The target, a Nudix hydrolase domain-containing protein, poses a problem of mixed chemistry. The site combines greasy helical surface with polar side chains and charged loops, so a binder must bury nonpolar groups while finding partners for any polar atoms it shields from water.

Target sequence: MDNTFRFLKGSKMTHPTTGITLEYLDKSDAVCFVLFNETKEKVILVKQFRPGPKNYEIEVCAGLIDGNEEPRVAAFRELKEETGYLEKDVTDIEEMPQGLYVSPGYTTERLYFFSARLKSDDIKPIEQSLDHGEEVEVVWVNVKDITKMSTDMKTILAVTYFQDKK

Starting minibinder, 71 residues: HNPLFAPGTPLGKALRRFRDLVDREAREVRRTEGDDSPEPRERRADLSNRVHSAAFDLIGAYIPAQEAARQ

Here is the predicted structure of the unmutated complex.
Amino acid sequence: MDNTFRFLKGSKMTHPTTGITLEYLDKSDAVCFVLFNETKEKVILVKQFRPGPKNYEIEVCAGLIDGNEEPRVAAFRELKEETGYLEKDVTDIEEMPQGLYVSPGYTTERLYFFSARLKSDDIKPIEQSLDHGEEVEVVWVNVKDITKMSTDMKTILAVTYFQDKK
Amino acid sequence: HNPLFAPGTPLGKALRRFRDLVDREAREVRRTEGDDSPEPRERRADLSNRVHSAAFDLIGAYIPAQEAARQ
């Protein structure tokens, strides 16, 4: 069995007061994009296989921030790649004012959250631009069903945060 | 407006607390930009921990409220 990891980078540090070794995952930060339909009754999410649950999960559009890329630039790049919707297709663009740690007890990753609303449900998205080996399906979910349709914390949190903003 | 978020409801209170804390963290990060001394670092860390805790509280309030509304 190959125990070498391609995508998980383990790191260690010394606890500043107790001196014990702390282990964590060293990851780039990521963006999350909550895209609502025209009326905000539905949210446009993605369905993909996840190793944690060993199953398909329904989640907000998300991806790692590349190099020195600004979070907003990364957010619209990921939206385009995964859903085919462009910045010109949306309105009411919002950002949570601070990124949030995914899990500070074991990873460096922060998530930066963005939201927008389709100008019209009739807009046809362009073709997805997925990397080799990626399988990402766009799904439209009623906002009222989010906790039934998704078990992903960042998805539930983000939809909750943005659904009632004015 | 979604009535689950009305000001007097548990979900409404949890959402406002989460929003308030996120705003406070953002302001502290901006105010202390580039300052890596112990005290600003501790304040940023404390706010980050509070925001994270508030996020869990919000999710925990939303799941039962949404399930009740569906029945």
């Amino acid at each position: 069995m190959d125990n070498t990891f391609r995508f998980l980078k383990g790191s260690k540090m010394t606890h500043p007061t107790t001196g014990i070794t702390l282990e964590y995952l060293d990851k780039s930060d990521a963006v999350c994009f909550v895209l609502f339909n025209e009326t905000k009754e539905k949210v446009i999410l993605v369905k993909q296989f996840r190793p944690g649950p060993k199953n398909y999960e329904i989640e907000v559009c998300a991806g790692l921030i590349d190099g020195n890329e600004e979070p907003r630039v990364a957010a619209f790049r990921e939206l385009k790649e995964e859903t085919g919707y462009l910045e010109k297709d949306v309105t009411d663009i919002e950002e949570m004012p601070q990124g949030l740690y995914v899990s500070p007890g074991y990873t460096t990753e922060r998530l930066y959250f963005f939201s927008a609303r389709l100008k019209s449900d009739d807009i046809k998205p362009i073709e997805q631009s997925l990397d080799h080996g990626e399988e990402v399906e766009v799904v439209w979910v009623n906002v009222k069903d989010i906790t039934k349709m998704s078990t992903d914390m960042k998805t539930i949190l983000a939809v909750t945060y943005f659904q009632d903003k004015k | 407006h979604n009535p689950l978020f009305a000001p007097g409801t548990p979900l409404g209170k949890a959402l406002r607390r989460f929003r308030d804390l996120v705003d406070r963290e953002a302001r502290e990060v901006r105010r202390t930009e580039g300052d890596d001394s112990p005290e600003p670092r501790e304040r940023r860390a404390d706010l980050s921990n509070r925001v994270h805790s508030a996020a869990f509280d919000l999710i925990g309030a939303y799941i039962p409220a949404q399930e009740a509304a569906r029945q």

Every structure and outcome here is a model's prediction, and none is a laboratory measurement.

The binder uses two helices. The first lies against the target's Met96, Pro97 and Tyr161, while the second runs past Met153, Leu157 and Thr160 toward the stretch from Val143 to Lys148. Each candidate carries one swap and is compared with the working design, initially the starting sequence.

The first candidate changes Phe56 to Leu, with no appreciable effect on predicted binding. Both side chains rest against the target's Met153 from the second helix, so an aromatic ring appears unnecessary here. The working design keeps Phe56.

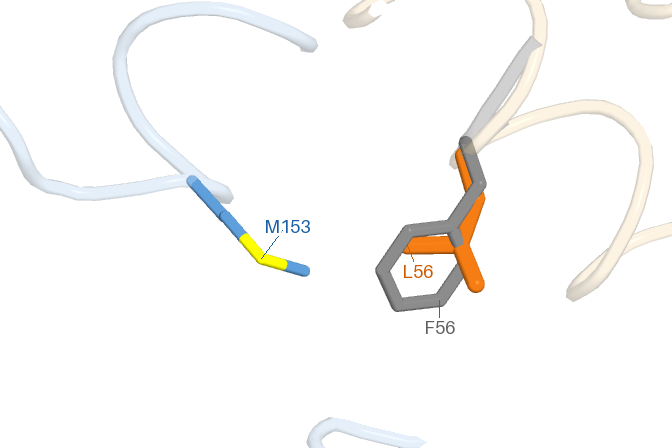
Phe56 to Leu beside the target's Met153, with the old side chain gray, the new one orange and target residues blue. In every panel, a dashed line is a polar contact in that particular model; some don't hold up in repeat predictions, and the text doesn't count them.

With Phe18 changed to Leu, the candidate is expected to bind about as well as before. From the first helix, Phe18 reaches the target's Met96, Leu100, Leu157 and Tyr161, whereas leucine retains only Tyr161. Contacts shift elsewhere, including new ones from the binder's N-terminus to the target's Asp164 and Lys165, which may offset the loss. Phe18 stays.

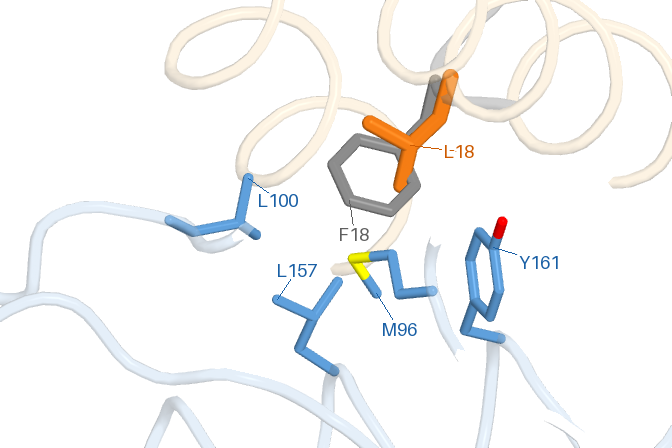
Phe18 to Leu among the target's Met96, Leu100, Leu157 and Tyr161.

Swapping Tyr62 to Phe gives a poorer predicted binder. On the second helix, tyrosine lies against the target's Ile146, Thr147, Ile156 and Thr160 and hydrogen-bonds to Gln163. Phenylalanine lacks the hydroxyl for that bond, a plausible cause, although the candidate cannot be placed reliably enough to confirm it.

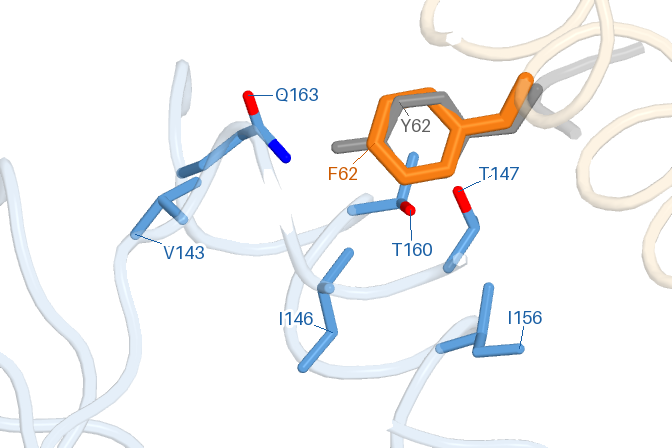
Tyr62 to Phe near the target's Ile146, Thr147, Ile156, Thr160 and Gln163.

Ala55 to Arg is predicted to impair binding severely. The alanine methyl on the second helix meets the target's Leu157. The candidate's binding geometry is uncertain, but a long, charged side chain probably suits neither the space nor its nonpolar lining.

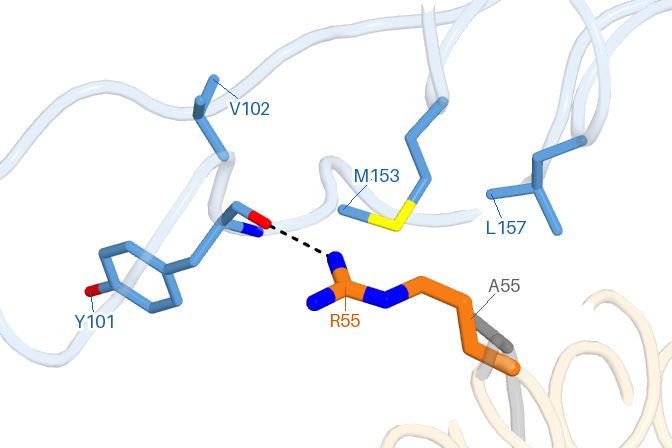
Ala55 to Arg near the target's Tyr101, Met153 and Leu157.

The candidate with Val22 changed to Phe is expected to be a weaker binder. Valine, on the first helix, fits against the target's Met96 and Pro97. No dependable arrangement emerges with phenylalanine, whose ring may be too bulky for this spot.

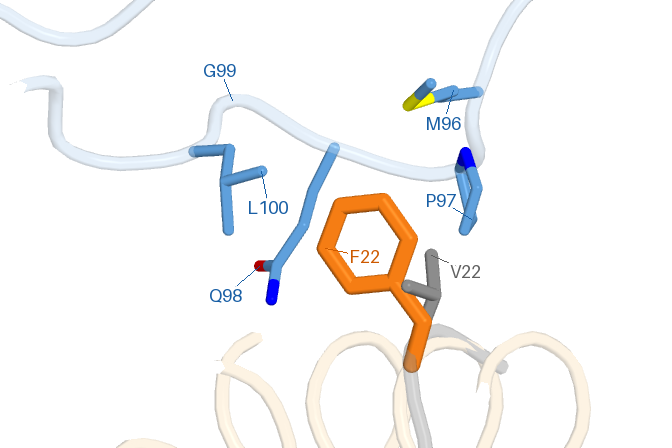
Val22 to Phe beside the target's loop from Met96 to Leu100.

Changing Tyr62 to Arg yields a much better predicted binder. Arginine gives up the contact with the target's Ile146 but keeps those with Thr147, Ile156 and Thr160. It preserves hydrogen bonding to Gln163 and adds bonds to Thr160 and the backbone of Val143. Its hydrocarbon stem apparently substitutes for the ring while its guanidinium tip satisfies more polar groups. Elsewhere, the binder's Glu25 loses a salt bridge to the target's Arg110, and the binder's Gln66 loses its hydrogen bonds to the target's Thr147. Arg62 enters the working design.

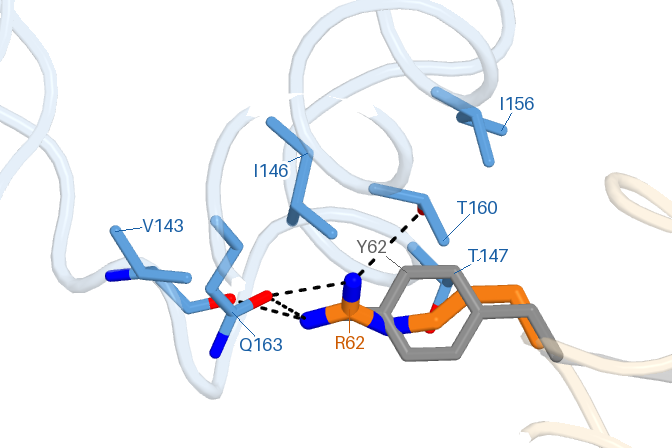
Tyr62 to Arg among the target's Val143, Thr147, Ile156, Thr160 and Gln163.

Phe18 to Trp is expected to make a far weaker binder. The larger indole may overfill the hollow that phenylalanine occupies between the target's Met96, Leu100, Leu157 and Tyr161, though the modelled complex is too uncertain to show this.

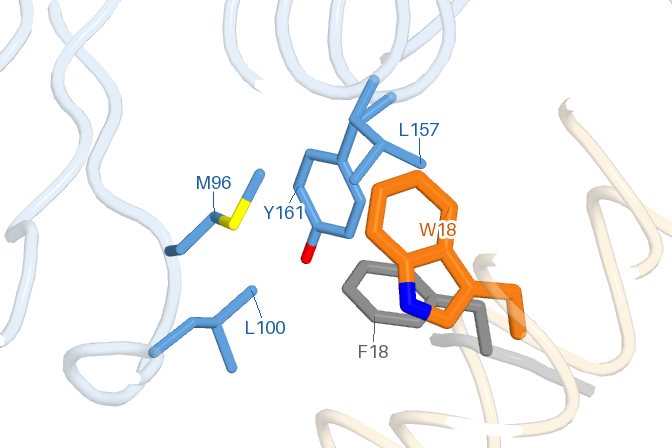
Phe18 to Trp with the target's Met96, Leu100, Leu157 and Tyr161.

Predicted binding is essentially unchanged by Arg27 to Ala. Neither residue engages the target consistently from this place on the first helix, so the lost charge seems to matter little. Arg27 is retained.

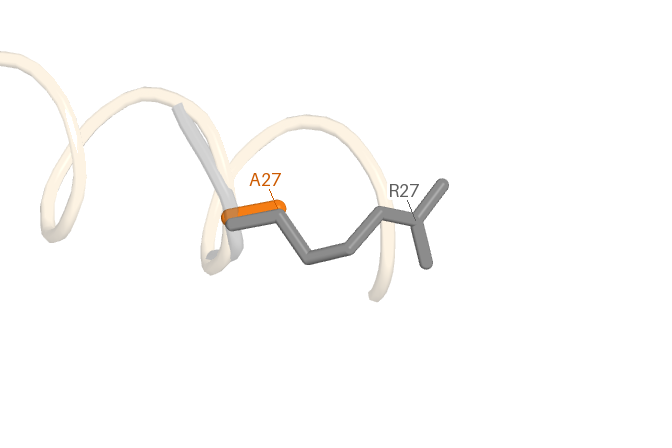
Arg27 to Ala, with no target residue near enough to show.

Gln66 to Glu is predicted to improve binding. Glutamine, late in the second helix, touches the target's Lys144 and hydrogen-bonds to its backbone. Glutamate instead lies along Lys144, Asp145 and Thr147, bonding to the backbone of Ile146 and Thr147 and to the Thr147 hydroxyl. A target helix begins here, and a carboxylate is a natural partner for the free backbone NH groups at a helix's start, which likely explains the gain. The binder's Arg70 also regains a salt bridge to the target's Asp145. Glu66 joins Arg62 in the working design.

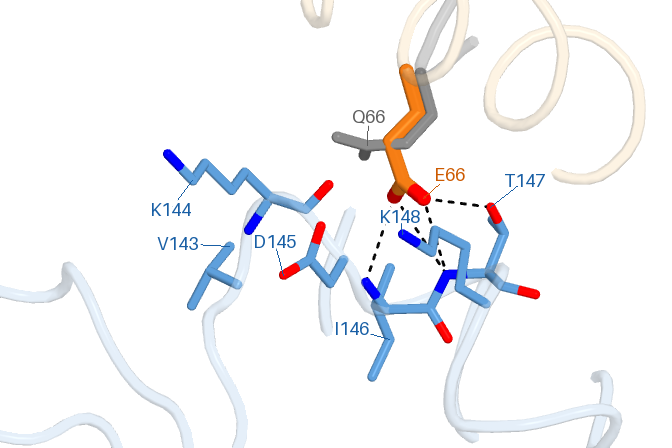
Gln66 to Glu beside the target's Lys144, Asp145, Ile146 and Thr147.

Replacing Arg62 with Thr produces a much poorer predicted binder. Threonine still touches the target's Thr147 and Ile156 and hydrogen-bonds to Thr160, but the bonds to Val143 and Gln163 disappear, presumably for lack of reach. The binder's Glu66 also loses its bond to the target's Ile146 backbone.

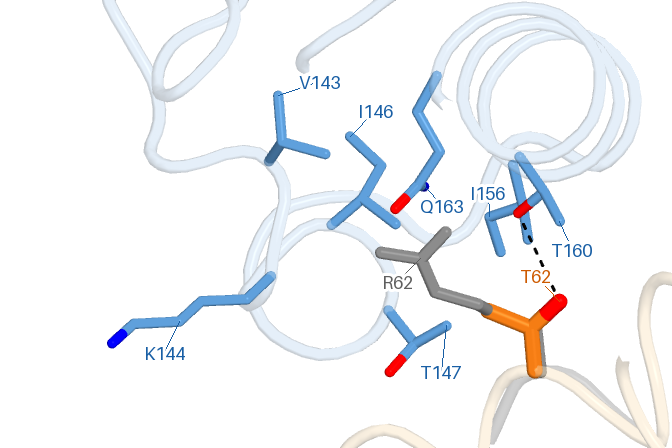
Arg62 to Thr near the target's Val143, Thr147, Ile156, Thr160 and Gln163.

Phe18 to Tyr leaves a candidate that is expected to be a weaker binder. The ring still meets the target's Met96, Leu157 and Tyr161 but loses Leu100. That loss alone is an unlikely explanation, since leucine gave up more without penalty. More probably, the added hydroxyl is unwelcome in these greasy surroundings.

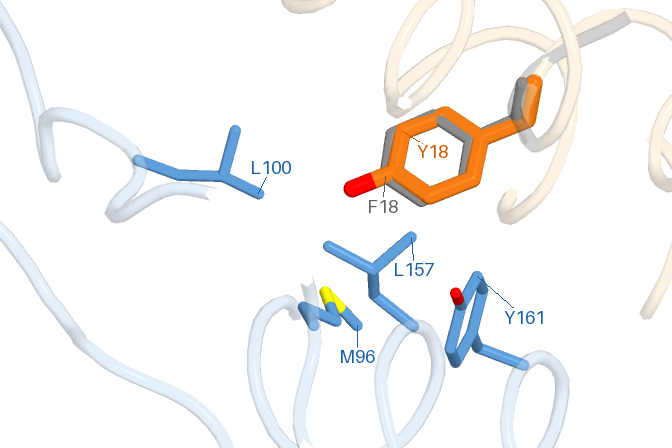
Phe18 to Tyr among the target's Met96, Leu100, Leu157 and Tyr161.

Reversing a charge, Glu66 to Lys is predicted to impair binding greatly. Glutamate's network with the target's Lys144 through Thr147 vanishes, and lysine finds no lasting partner. The salt bridge from the binder's Arg70 to the target's Asp145 goes too. An ammonium group cannot accept hydrogen bonds and may be repelled by the target's Lys144 and Lys148.

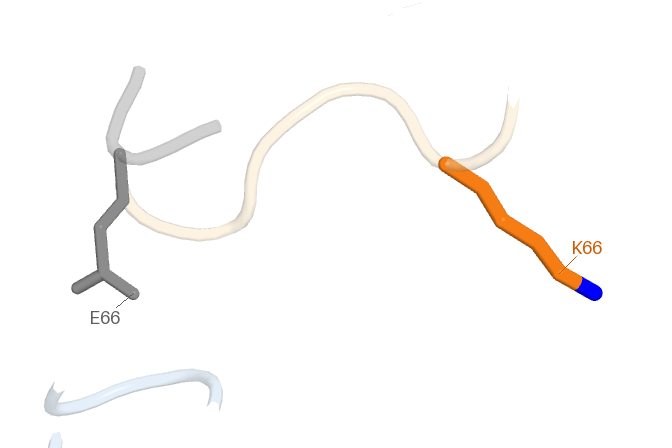
Glu66 to Lys, with the old binder laid onto the new pose and no target residue close enough to draw.

Arg24 to Gln makes neither a better nor a poorer predicted binder. This first-helix position has no persistent contact with the target before or after the swap, and the working design keeps its arginine.

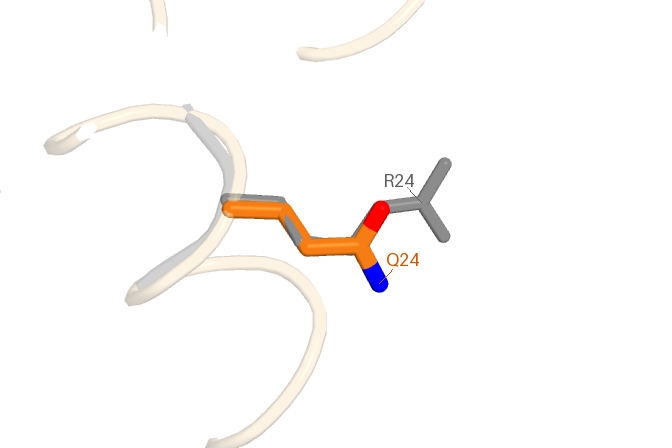
Arg24 to Gln, with no target residue in drawing range.

Ile63 to Leu also leaves predicted binding about level. Either isomer leans on the target's Thr147 from the second helix, suggesting that the branching matters little. The binder's Arg62 picks up a contact with the target's Ile146, to no evident benefit, and Ile63 remains.

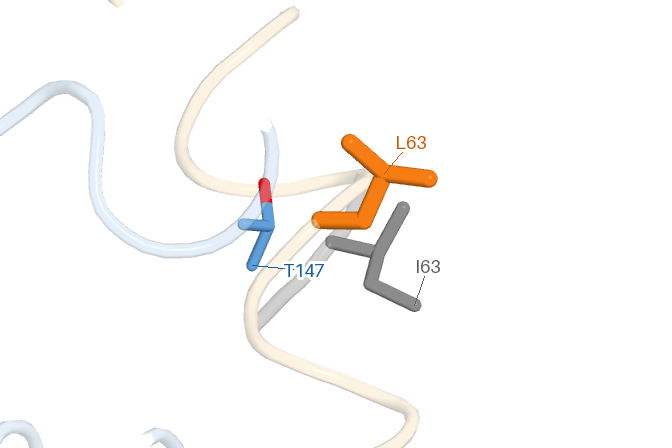
Ile63 to Leu against the target's Thr147.

With Glu66 swapped to Asn, the result is a poorer predicted binder. Asparagine hydrogen-bonds to the target's Thr147 side chain and Lys144 backbone, but misses the backbone of Ile146 and Thr147 and loses glutamate's close fit along the loop. A short, neutral amide seems less able to cap the target's helix.

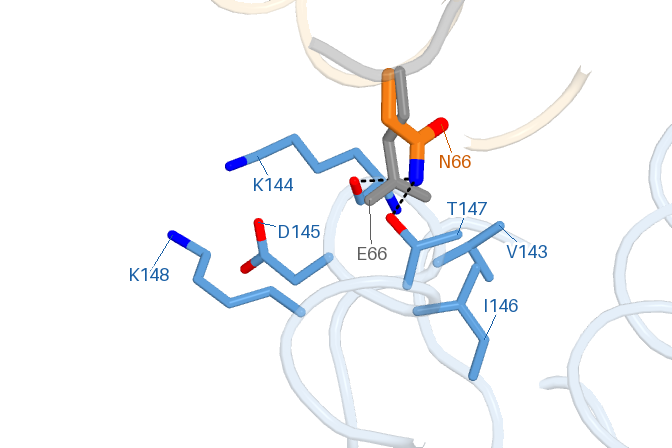
Glu66 to Asn beside the target's Lys144, Ile146 and Thr147.

Leu11 to Tyr is predicted to impair binding. Leucine, early in the first helix, only grazes the target's Thr160, while tyrosine makes full contact. However, the binder's Phe5 loses that same threonine, and its Leu15 and Arg19 lose a contact with the target's Tyr161 and a bond to the Asp164 backbone, respectively. The ring appears to gain its place at its neighbors' expense.

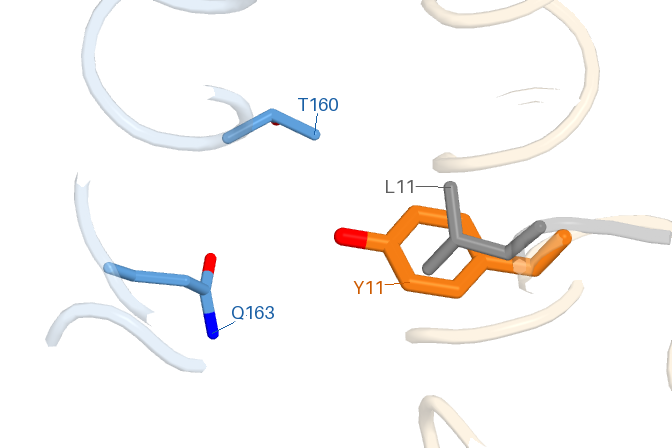
Leu11 to Tyr near the target's Thr160 and Gln163.

The candidate with Arg62 changed to Phe is expected to be a much weaker binder. The ring covers the target's Thr147 and Ile156 but cannot hydrogen-bond to Val143, Thr160 or Gln163, and some contacts from the binder's Phe5, Leu15 and Phe18 also slip. Nonpolar bulk alone seems insufficient here.

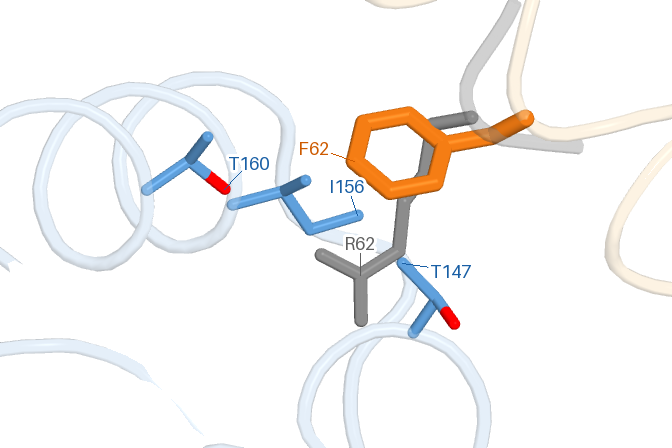
Arg62 to Phe near the target's Thr147, Ile156 and Thr160, with the old binder laid onto the new pose.

Arg62 to Ser likewise gives a far poorer predicted binder. Serine merely brushes the target's Thr147, Ile156 and Thr160 and keeps none of arginine's hydrogen bonds. Together with threonine and phenylalanine, it suggests that this position needs both length and a polar tip.

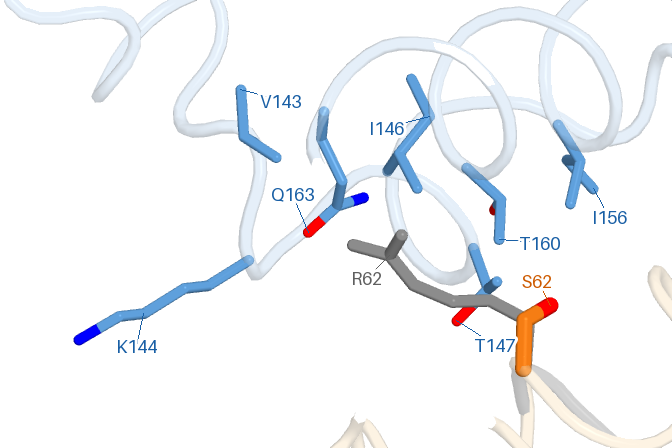
Arg62 to Ser near the target's Val143, Thr147, Ile156, Thr160 and Gln163.

Phe18 to Asp is predicted to impair binding sharply. Aspartate offers a charge where phenylalanine offered a nonpolar face to the target's Met96, Leu100, Leu157 and Tyr161. The candidate's placement is unreliable, but the cost of stripping water from a carboxylate is a likely cause.

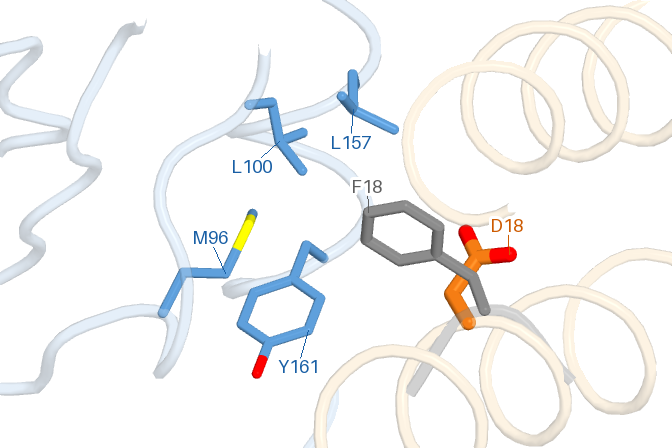
Phe18 to Asp by the target's Met96, Leu100, Leu157 and Tyr161, with the variant laid onto the earlier design's pose.

The best design overall carries Tyr62 to Arg and Gln66 to Glu. Its interface is modelled with confidence, and it is expected to be a much stronger binder than the starting sequence.

Final sequence: HNPLFAPGTPLGKALRRFRDLVDREAREVRRTEGDDSPEPRERRADLSNRVHSAAFDLIGARIPAEEAARQ

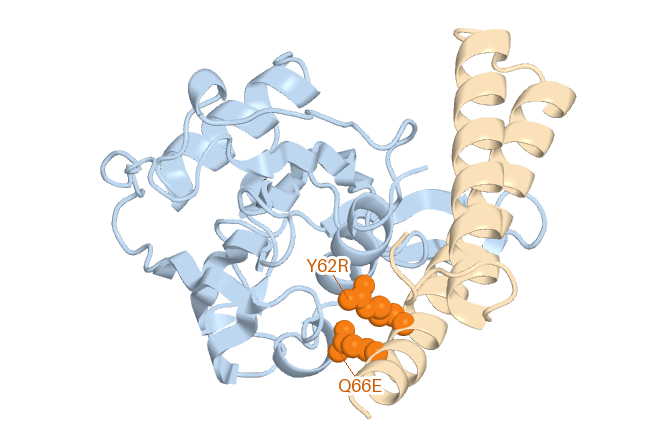
The final complex, with the target pale blue, the binder pale orange and the side chains that differ from the start as orange spheres.

The predictions favor a binder that joins a snug nonpolar core to precisely placed polar groups. Binder position 62 does best with arginine, long enough to cross the target's Thr147 and Ile156 and bond to Val143, Thr160 and Gln163. Short or purely nonpolar residues fare badly there. Position 66 favors glutamate against the target's backbone at Ile146 and Thr147, over a neutral amide and especially over lysine. Position 18 prefers a nonpolar side chain of moderate size, phenylalanine or leucine, without extra bulk, a hydroxyl or a charge.

Around these anchors, the predictions favor keeping the binder's Ala55 and Val22 small and nonpolar, and avoiding tyrosine in place of Leu11. Positions 56 and 63 accept leucine, while positions 24 and 27, which make no lasting contact with the target, tolerate the loss of their charge.